Mutating a minibinder against an HxlR family regulator

The target is a DNA-binding HxlR family transcriptional regulator from Actinomycetes.

Target sequence: MPDYEHTCLIRGDGGQTLRAILDRICNKWTLLVVATLDQGTVRFTDLHQQIPGISQRMLTLTLRHLEHDGLVSRTVHAEVPPRVEYALTPTGKSLIPPALALAGWAIEHLPHIEASRAAHETRDRREPGRPRPTTSPAG

Starting binder: MSEEELKKEIRRLARRGRELKKKMPGGISSDIAYVFQFAASFAKRGNFEKSIKMLKFAIEIAEKAVAAQ

Folding the sequences together gives this model.
Amino acid sequence: MPDYEHTCLIRGDGGQTLRAILDRICNKWTLLVVATLDQGTVRFTDLHQQIPGISQRMLTLTLRHLEHDGLVSRTVHAEVPPRVEYALTPTGKSLIPPALALAGWAIEHLPHIEASRAAHETRDRREPGRPRPTTSPAG
Amino acid sequence: MSEEELKKEIRRLARRGRELKKKMPGGISSDIAYVFQFAASFAKRGNFEKSIKMLKFAIEIAEKAVAAQ
Repeated sequence: MPDYEHTCLIRGDGGQTLRAILDRICNKWTLLVVATLDQGTVRFTDLHQQIPGISQRMLTLTLRHLEHDGLVSRTVHAEVPPRVEYALTPTGKSLIPPALALAGWAIEHLPHIEASRAAHETRDRREPGRPRPTTSPAG
Repeated sequence: MSEEELKKEIRRLARRGRELKKKMPGGISSDIAYVFQFAASFAKRGNFEKSIKMLKFAIEIAEKAVAAQ
């Protein structure tokens, strides 16, 4: 019994769903997998080799999330042994332009951002023990 | 710069990146791979200047990593 309120809370209540989607998509491994698949359909083992530092478990989980979100398709070719390939769906391909926009913004503004962080590091040295922001993205 | 000159620079930088990868017995880091993949996606879509900016950034990081070995 789908009613207007339940349907809206799950799909039409975009704040809840939108935040969850953005959190998953902005994940380091998610964007790297998507960007790698932008170059074409790839077998699992080749994808793992193309993404340095990712564990096989993390790649499996990342691909599973992408598949569940409808951004990646998984194809099993009935061979002996079976061959599993991954590709971007049309929705997954549509994620590349906005991802490139963010990456382009980052590289364009990198000198300003680095200068600003350096200036704040100089000021922070005057008060030892103050917490410092990490340079690694929260994962 | 002309489109031809931009494409030549991209090929030169990409070749340099592959050379640097060979000097890293543990392979490139995911951070470096990330930048190379976005650079390729920019080039695929004709954004040659942004592709070049990203390639130069990735090469700078890779050169520092090689020097630290």

All structures here are models, and every effect on binding is a computed estimate that no experiment has tested.

Step 1 is A40Q, made on the starting design, which serves as the reference. The binder's Ala40, in helix 2, only grazes target Gln39. Predicted binding by the variant resembles that of the reference, which is kept. Glutamine rests more fully against Gln39, but this polar contact seems to add little.

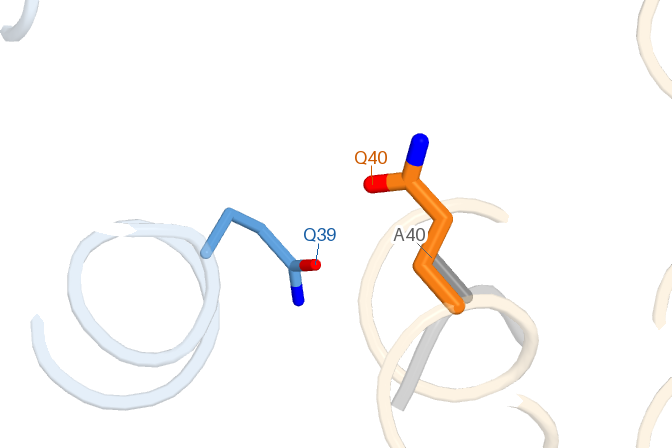
A40Q beside target Gln39, with the old side chain gray, the new one orange and target residues blue. Throughout, dashed lines are the polar contacts of just the one model drawn; the text goes by what most predictions agree on, which may be fewer bonds.

Step 2 is Q37K. The binder's Gln37, in helix 2, lies against target Leu32 and Thr36. Predicted affinity goes up, and the variant becomes the reference. Lysine stays on Thr36 and hydrogen bonds to the backbone of target Gln50. Its longer reach probably explains the gain, outweighing the loss of the Leu32 contact and of a hydrogen bond from binder Ser41 to target Gln39.

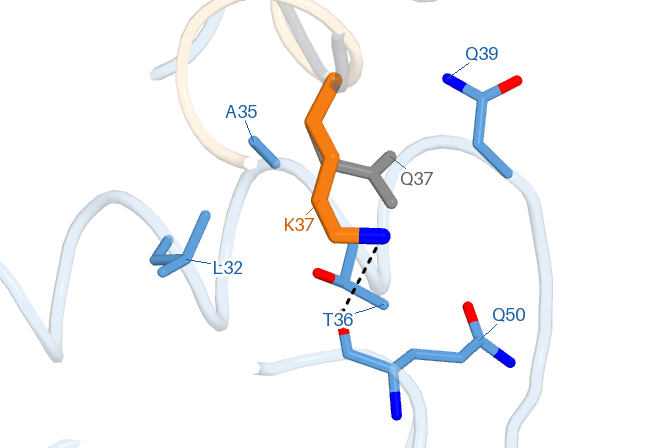
Q37K with target Leu32, Thr36 and Gln50.

Step 3 is F42R. The binder's Phe42, in helix 2, sits on target Leu100. With this mutation, the modeled interaction is severely undermined. Arginine still reaches Leu100, and binder Val35 picks up target Ile107, but the new charge finds no partner. Placing it on a nonpolar surface is the likely cost.

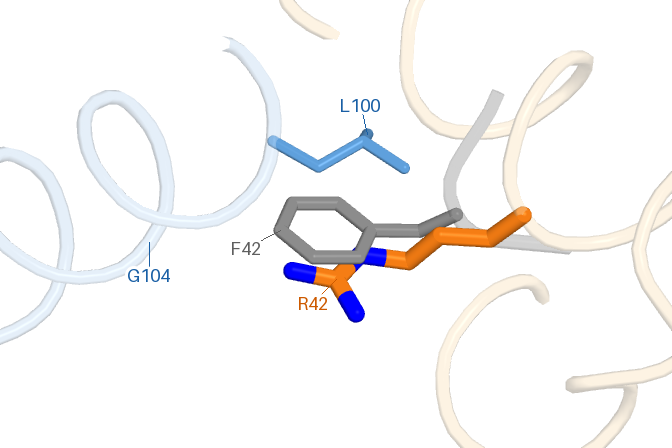
F42R with target Leu100 and Gly104.

Step 4 is I28M. The binder's Ile28, in the loop before helix 2, leans on target Pro52. The predicted effect on binding is a probable wash, and isoleucine stays. Methionine only brushes Pro52, suggesting that a close fit here matters little.

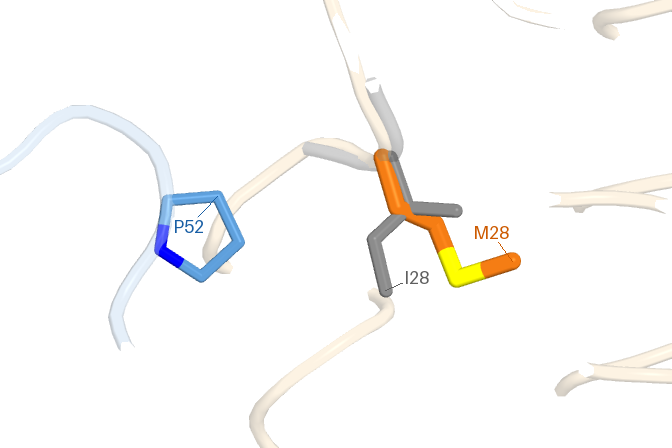
I28M beside target Pro52.

Step 5 is K53R. The binder's Lys53, in helix 3, touches target Ile107 and forms a salt bridge with Glu108. The variant is expected to bind about as well as the reference, so lysine stays. Arginine replaces both contacts with a hydrogen bond to the Ile107 backbone, apparently an even trade.

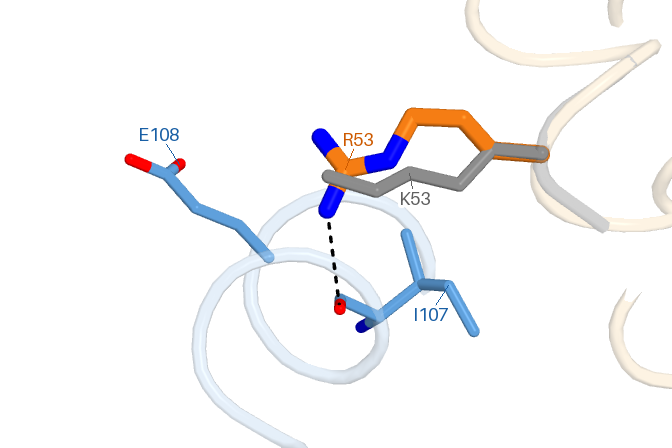
K53R with target Ile107 and Glu108.

Step 6 is A40Y, again at the binder alanine that skims target Gln39. Modeled binding is on a par with the reference, and alanine is retained. Even tyrosine makes only glancing contact with Gln39, though binder Lys37 now meets target Ala35. Position 40 appears to lie at the rim, where extra bulk has little to engage.

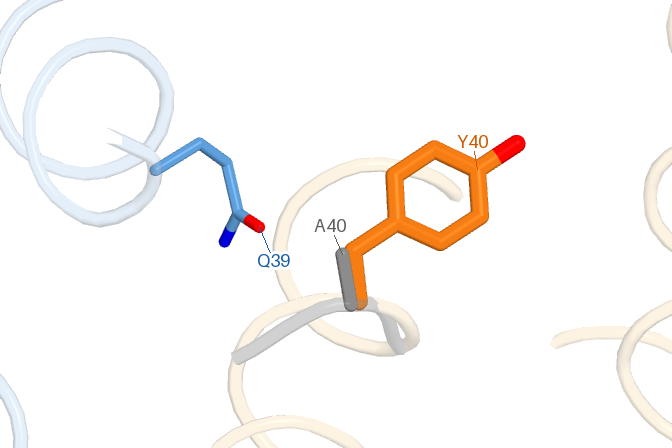
A40Y beside target Gln39.

Step 7 is Y34F. The binder's Tyr34, in helix 2, covers target Leu31 and Leu32. Predicted affinity rises, and the mutation joins Q37K in the reference. Phenylalanine covers the same leucines, while binder Ser30 settles against target Lys28. The likely benefit is shedding a hydroxyl that had no hydrogen bond to the target and sat near a greasy patch.

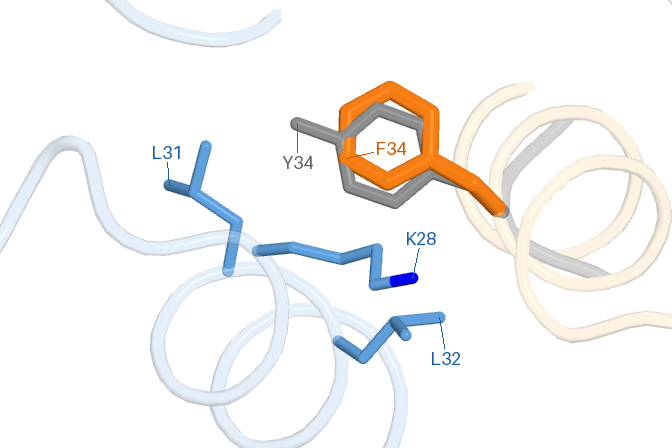
Y34F with target Lys28, Leu31 and Leu32.

Step 8 is M54N. The binder's Met54, in helix 3, rests on target Ile107. Due to this mutation, the predicted interaction is greatly weakened. Asparagine hardly reaches Ile107, binder Lys53 also slips off it, and binder Ser30 loses its close fit to target Lys28. A short, polar side chain probably leaves this hydrophobic spot poorly covered.

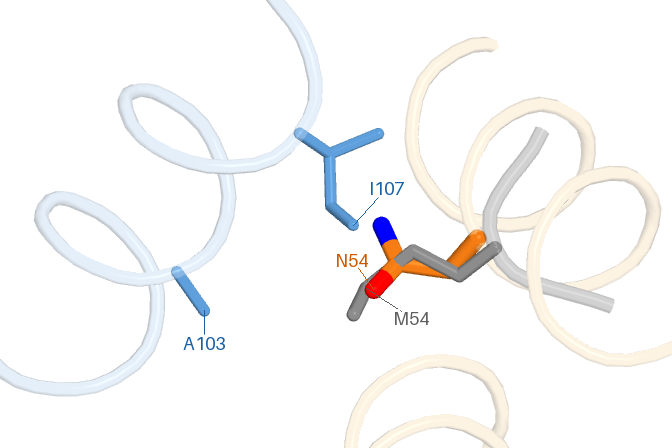
M54N with target Ala103 and Ile107.

Step 9 is S41L. The binder's Ser41, in helix 2, hydrogen bonds to target Asp38 and touches Leu100. The models point to a probable improvement in binding, and the mutation enters the reference. Leucine gives up the hydrogen bond but spans target Ala35, Asp38 and Leu100. Binder Lys44 gains a salt bridge to Asp38, while binder Lys37 eases off target Thr36. Leucine plausibly fills nonpolar space that serine left open, with Lys44 supplying the aspartate's polar partner.

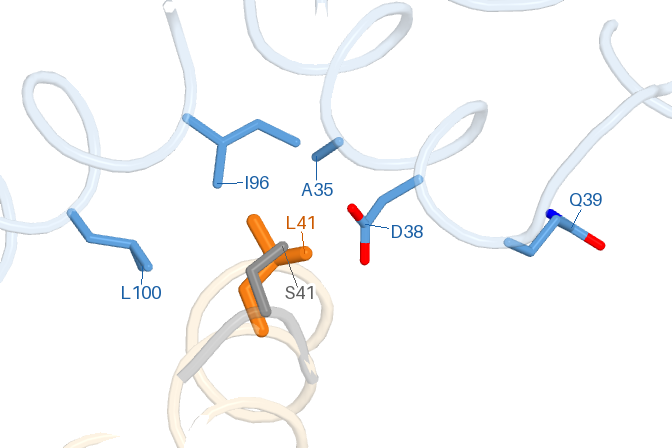
S41L with target Ala35, Asp38 and Leu100.

Step 10 is F42H. In the current reference, the binder's Phe42 contacts target Leu100 and Gly104. This variant is predicted to bind far worse. Histidine stays on Leu100 and hydrogen bonds to its backbone, but both it and binder Lys50 lose Gly104. The hydrogen bond apparently cannot compensate for a smaller, more polar ring.

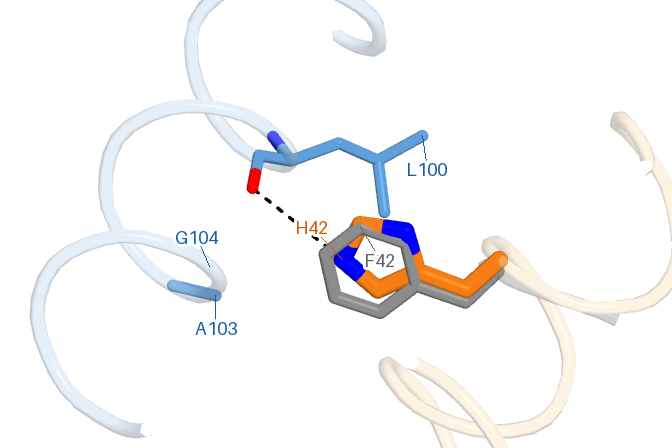
F42H with target Leu100, Ala103 and Gly104.

Step 11 is S30M. The binder's Ser30, early in helix 2, hydrogen bonds to target Lys28 and nestles against it and Trp29. Predicted binding trails that of the reference. Methionine keeps both neighbors and adds target Leu32, but the hydrogen bond disappears, as does the salt bridge from binder Asp31 to Lys28. Those polar links seem worth more than the added nonpolar contact.

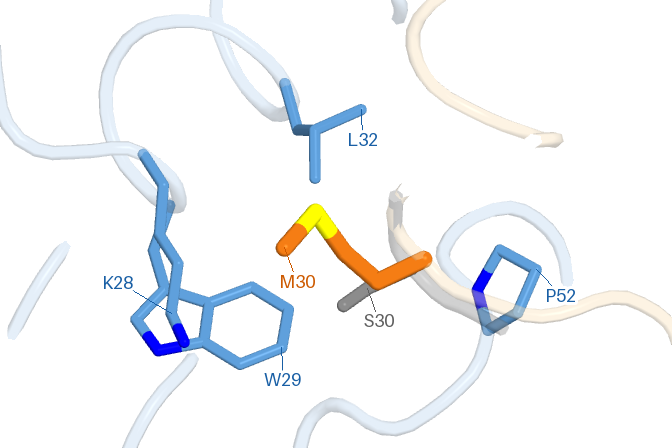
S30M with target Lys28, Trp29 and Leu32.

Step 12 is R45Y. The binder's Arg45, in helix 2, forms a salt bridge with target Asp38. Predicted affinity stays about the same, and arginine is kept. Tyrosine lies against Asp38 and hydrogen bonds to it, perhaps an adequate substitute. Elsewhere, binder Phe42 gains target Ala103 while binder Lys44 comes near the like-charged target Lys93, changes that may offset each other.

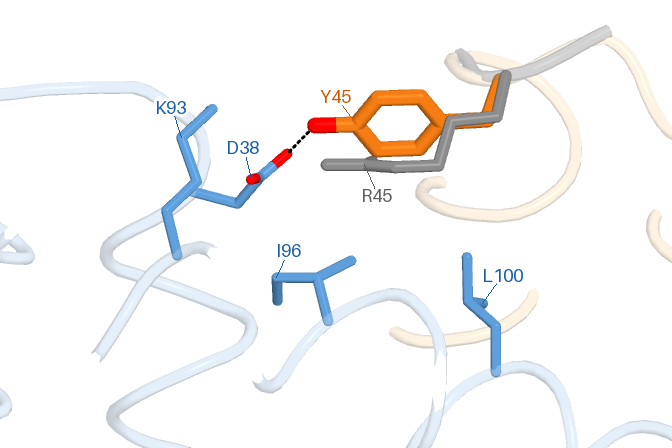
R45Y with target Asp38 and Lys93.

Step 13 is K53H, revisiting the binder lysine that meets target Ile107 and pairs with Glu108. The modeled interaction is essentially undisturbed, and the reference stands. Histidine keeps the Ile107 contact without the salt bridge. Since arginine also dropped that bridge at no clear cost, it appears dispensable.

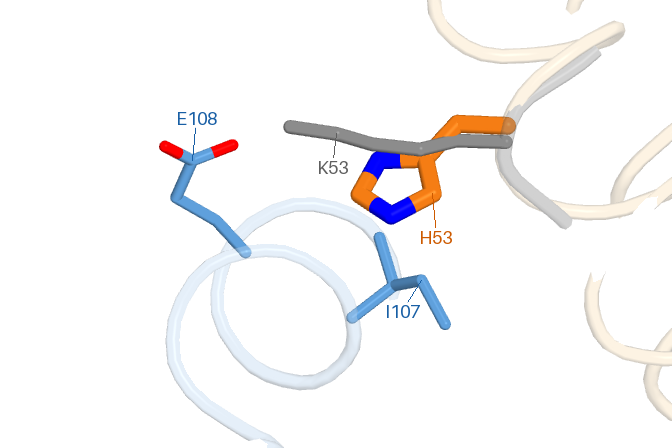
K53H with target Ile107 and Glu108.

Step 14 is F38L. The binder's Phe38, in helix 2, reaches target Leu31, Ala99 and Ala103. The prediction is a probable impairment of binding. Leucine retains only Ala103. Binder Met54 also moves onto Ala103, and binder Phe42 loses target Gly104. Small alanines leave room for a broad ring, and leucine is likely too small to fill it.

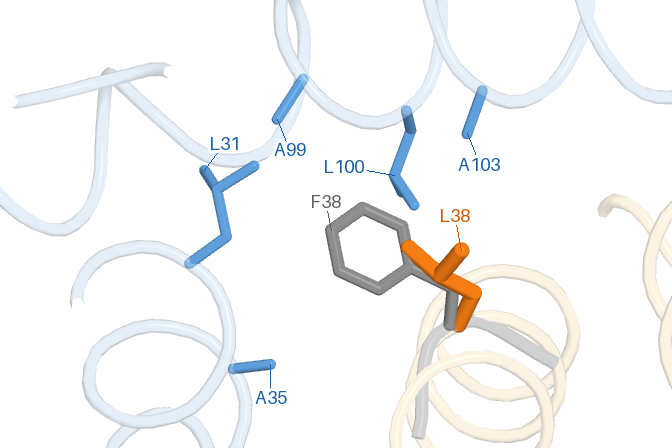
F38L with target Leu31, Ala99 and Ala103.

Step 15 is F42W, at the binder ring lying over target Leu100 and Gly104. The variant is expected to bind worse, though the drop is smaller than with arginine or histidine. Tryptophan holds both contacts and adds target Ala103, but binder Lys50 loses Gly104 and binder Lys53 loses its bridge to target Glu108. The larger ring may suit the surface chemically while crowding helix 3.

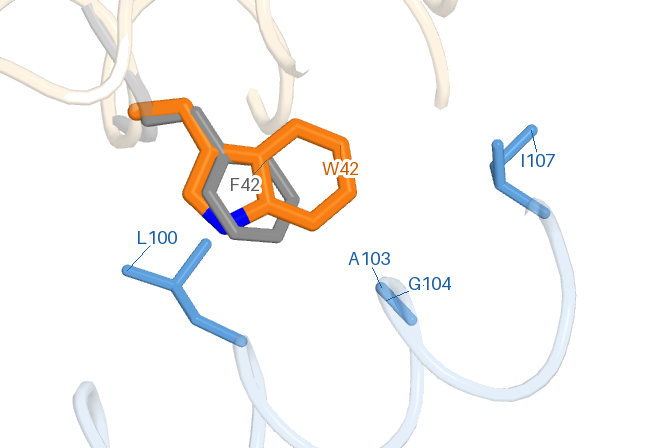
F42W with target Leu100, Ala103 and Gly104.

Step 16 is L41E. The binder's Leu41 spans target Ala35, Asp38 and Leu100. Computed binding falls short of the reference. Glutamate touches target Asp38, Ile96 and Leu100 but leaves Ala35, and binder Arg45 gains Leu100. The likely penalty is a negative charge beside Asp38 in otherwise nonpolar surroundings.

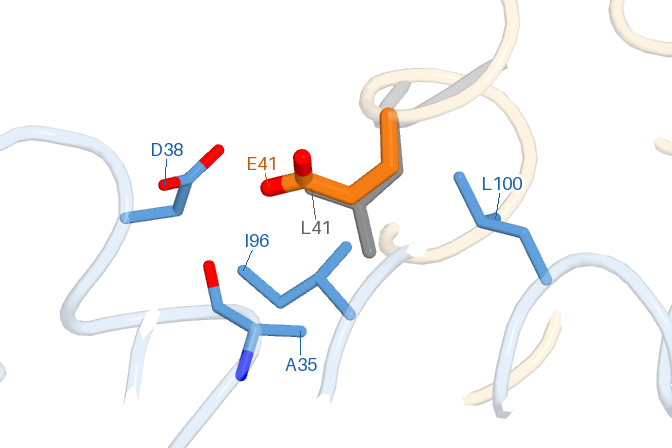
L41E with target Ala35, Asp38, Ile96 and Leu100.

Step 17 is D31G. The binder's Asp31, in helix 2, forms a salt bridge with target Lys28. Predicted affinity goes down. Glycine makes no lasting contact with the target, and binder Ser30 sits less snugly on Lys28. The lost charge pair is a likely cause, consistent with S30M, although glycine may also loosen the helix.

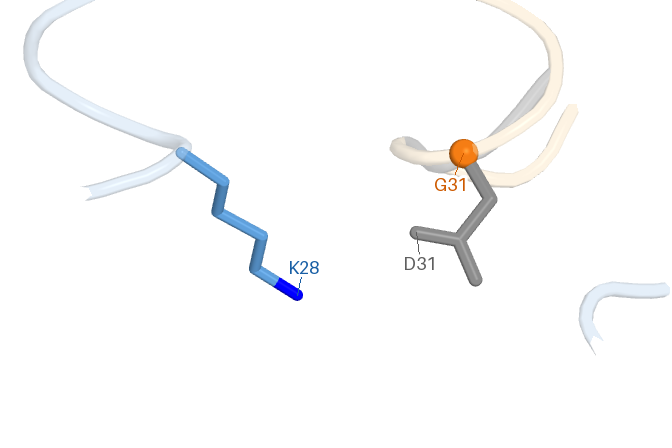
D31G beside target Lys28.

Step 18 is K37I. The binder's Lys37 now runs along target Leu32 and Ala35 and hydrogen bonds to Thr36 and the Gln50 backbone. With this mutation, the predicted interaction is undermined. Isoleucine keeps only Ala35, though binder Leu41 gains target Ile96. A short, branched side chain with no polar tip cannot make those hydrogen bonds, which probably accounts for the decline.

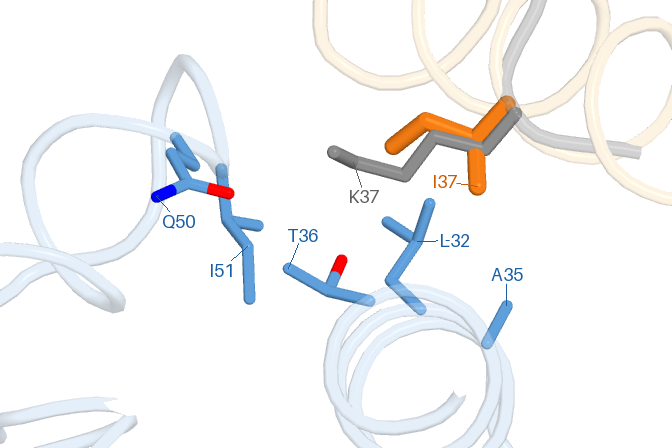
K37I with target Leu32, Ala35, Thr36 and Gln50.

The best design overall is Y34F+Q37K+S41L. It is predicted to bind far better than the starting design, and its interface is modeled with confidence.

Final binder: MSEEELKKEIRRLARRGRELKKKMPGGISSDIAFVFKFAALFAKRGNFEKSIKMLKFAIEIAEKAVAAQ

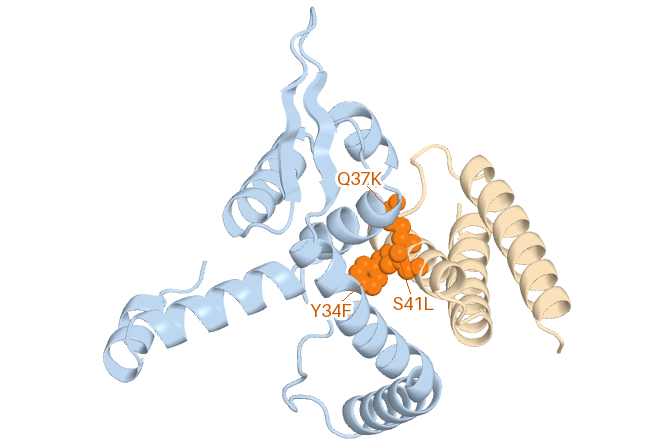
The final complex, with the target pale blue, the binder pale orange and the side chains of Y34F+Q37K+S41L as orange spheres.

The predictions favor a binder that covers the target's nonpolar helical surface with well-fitted hydrophobic side chains. On binder helix 2, that means phenylalanine at 34 over target Leu31 and Leu32, phenylalanine at 38 against target Ala99 and Ala103, leucine at 41 between target Ala35 and Leu100, and phenylalanine at 42 over target Leu100 and Gly104. From helix 3, binder Met54 covers target Ile107, as does the untested binder Phe57.

Around this core, the models favor specific polar partners: binder Ser30 and Asp31 for target Lys28, and a long lysine at binder position 37 for target Thr36 and the Gln50 backbone. Target Asp38 accepts either arginine or tyrosine at binder position 45, and binder positions 28, 40 and 53 tolerate the substitutions tried without gaining from them. The predictions argue against polar or charged residues at binder positions 42 and 54, a smaller side chain at 38, a bulkier ring at 42, an acid at 41, and removing the polar groups at 30, 31 or 37.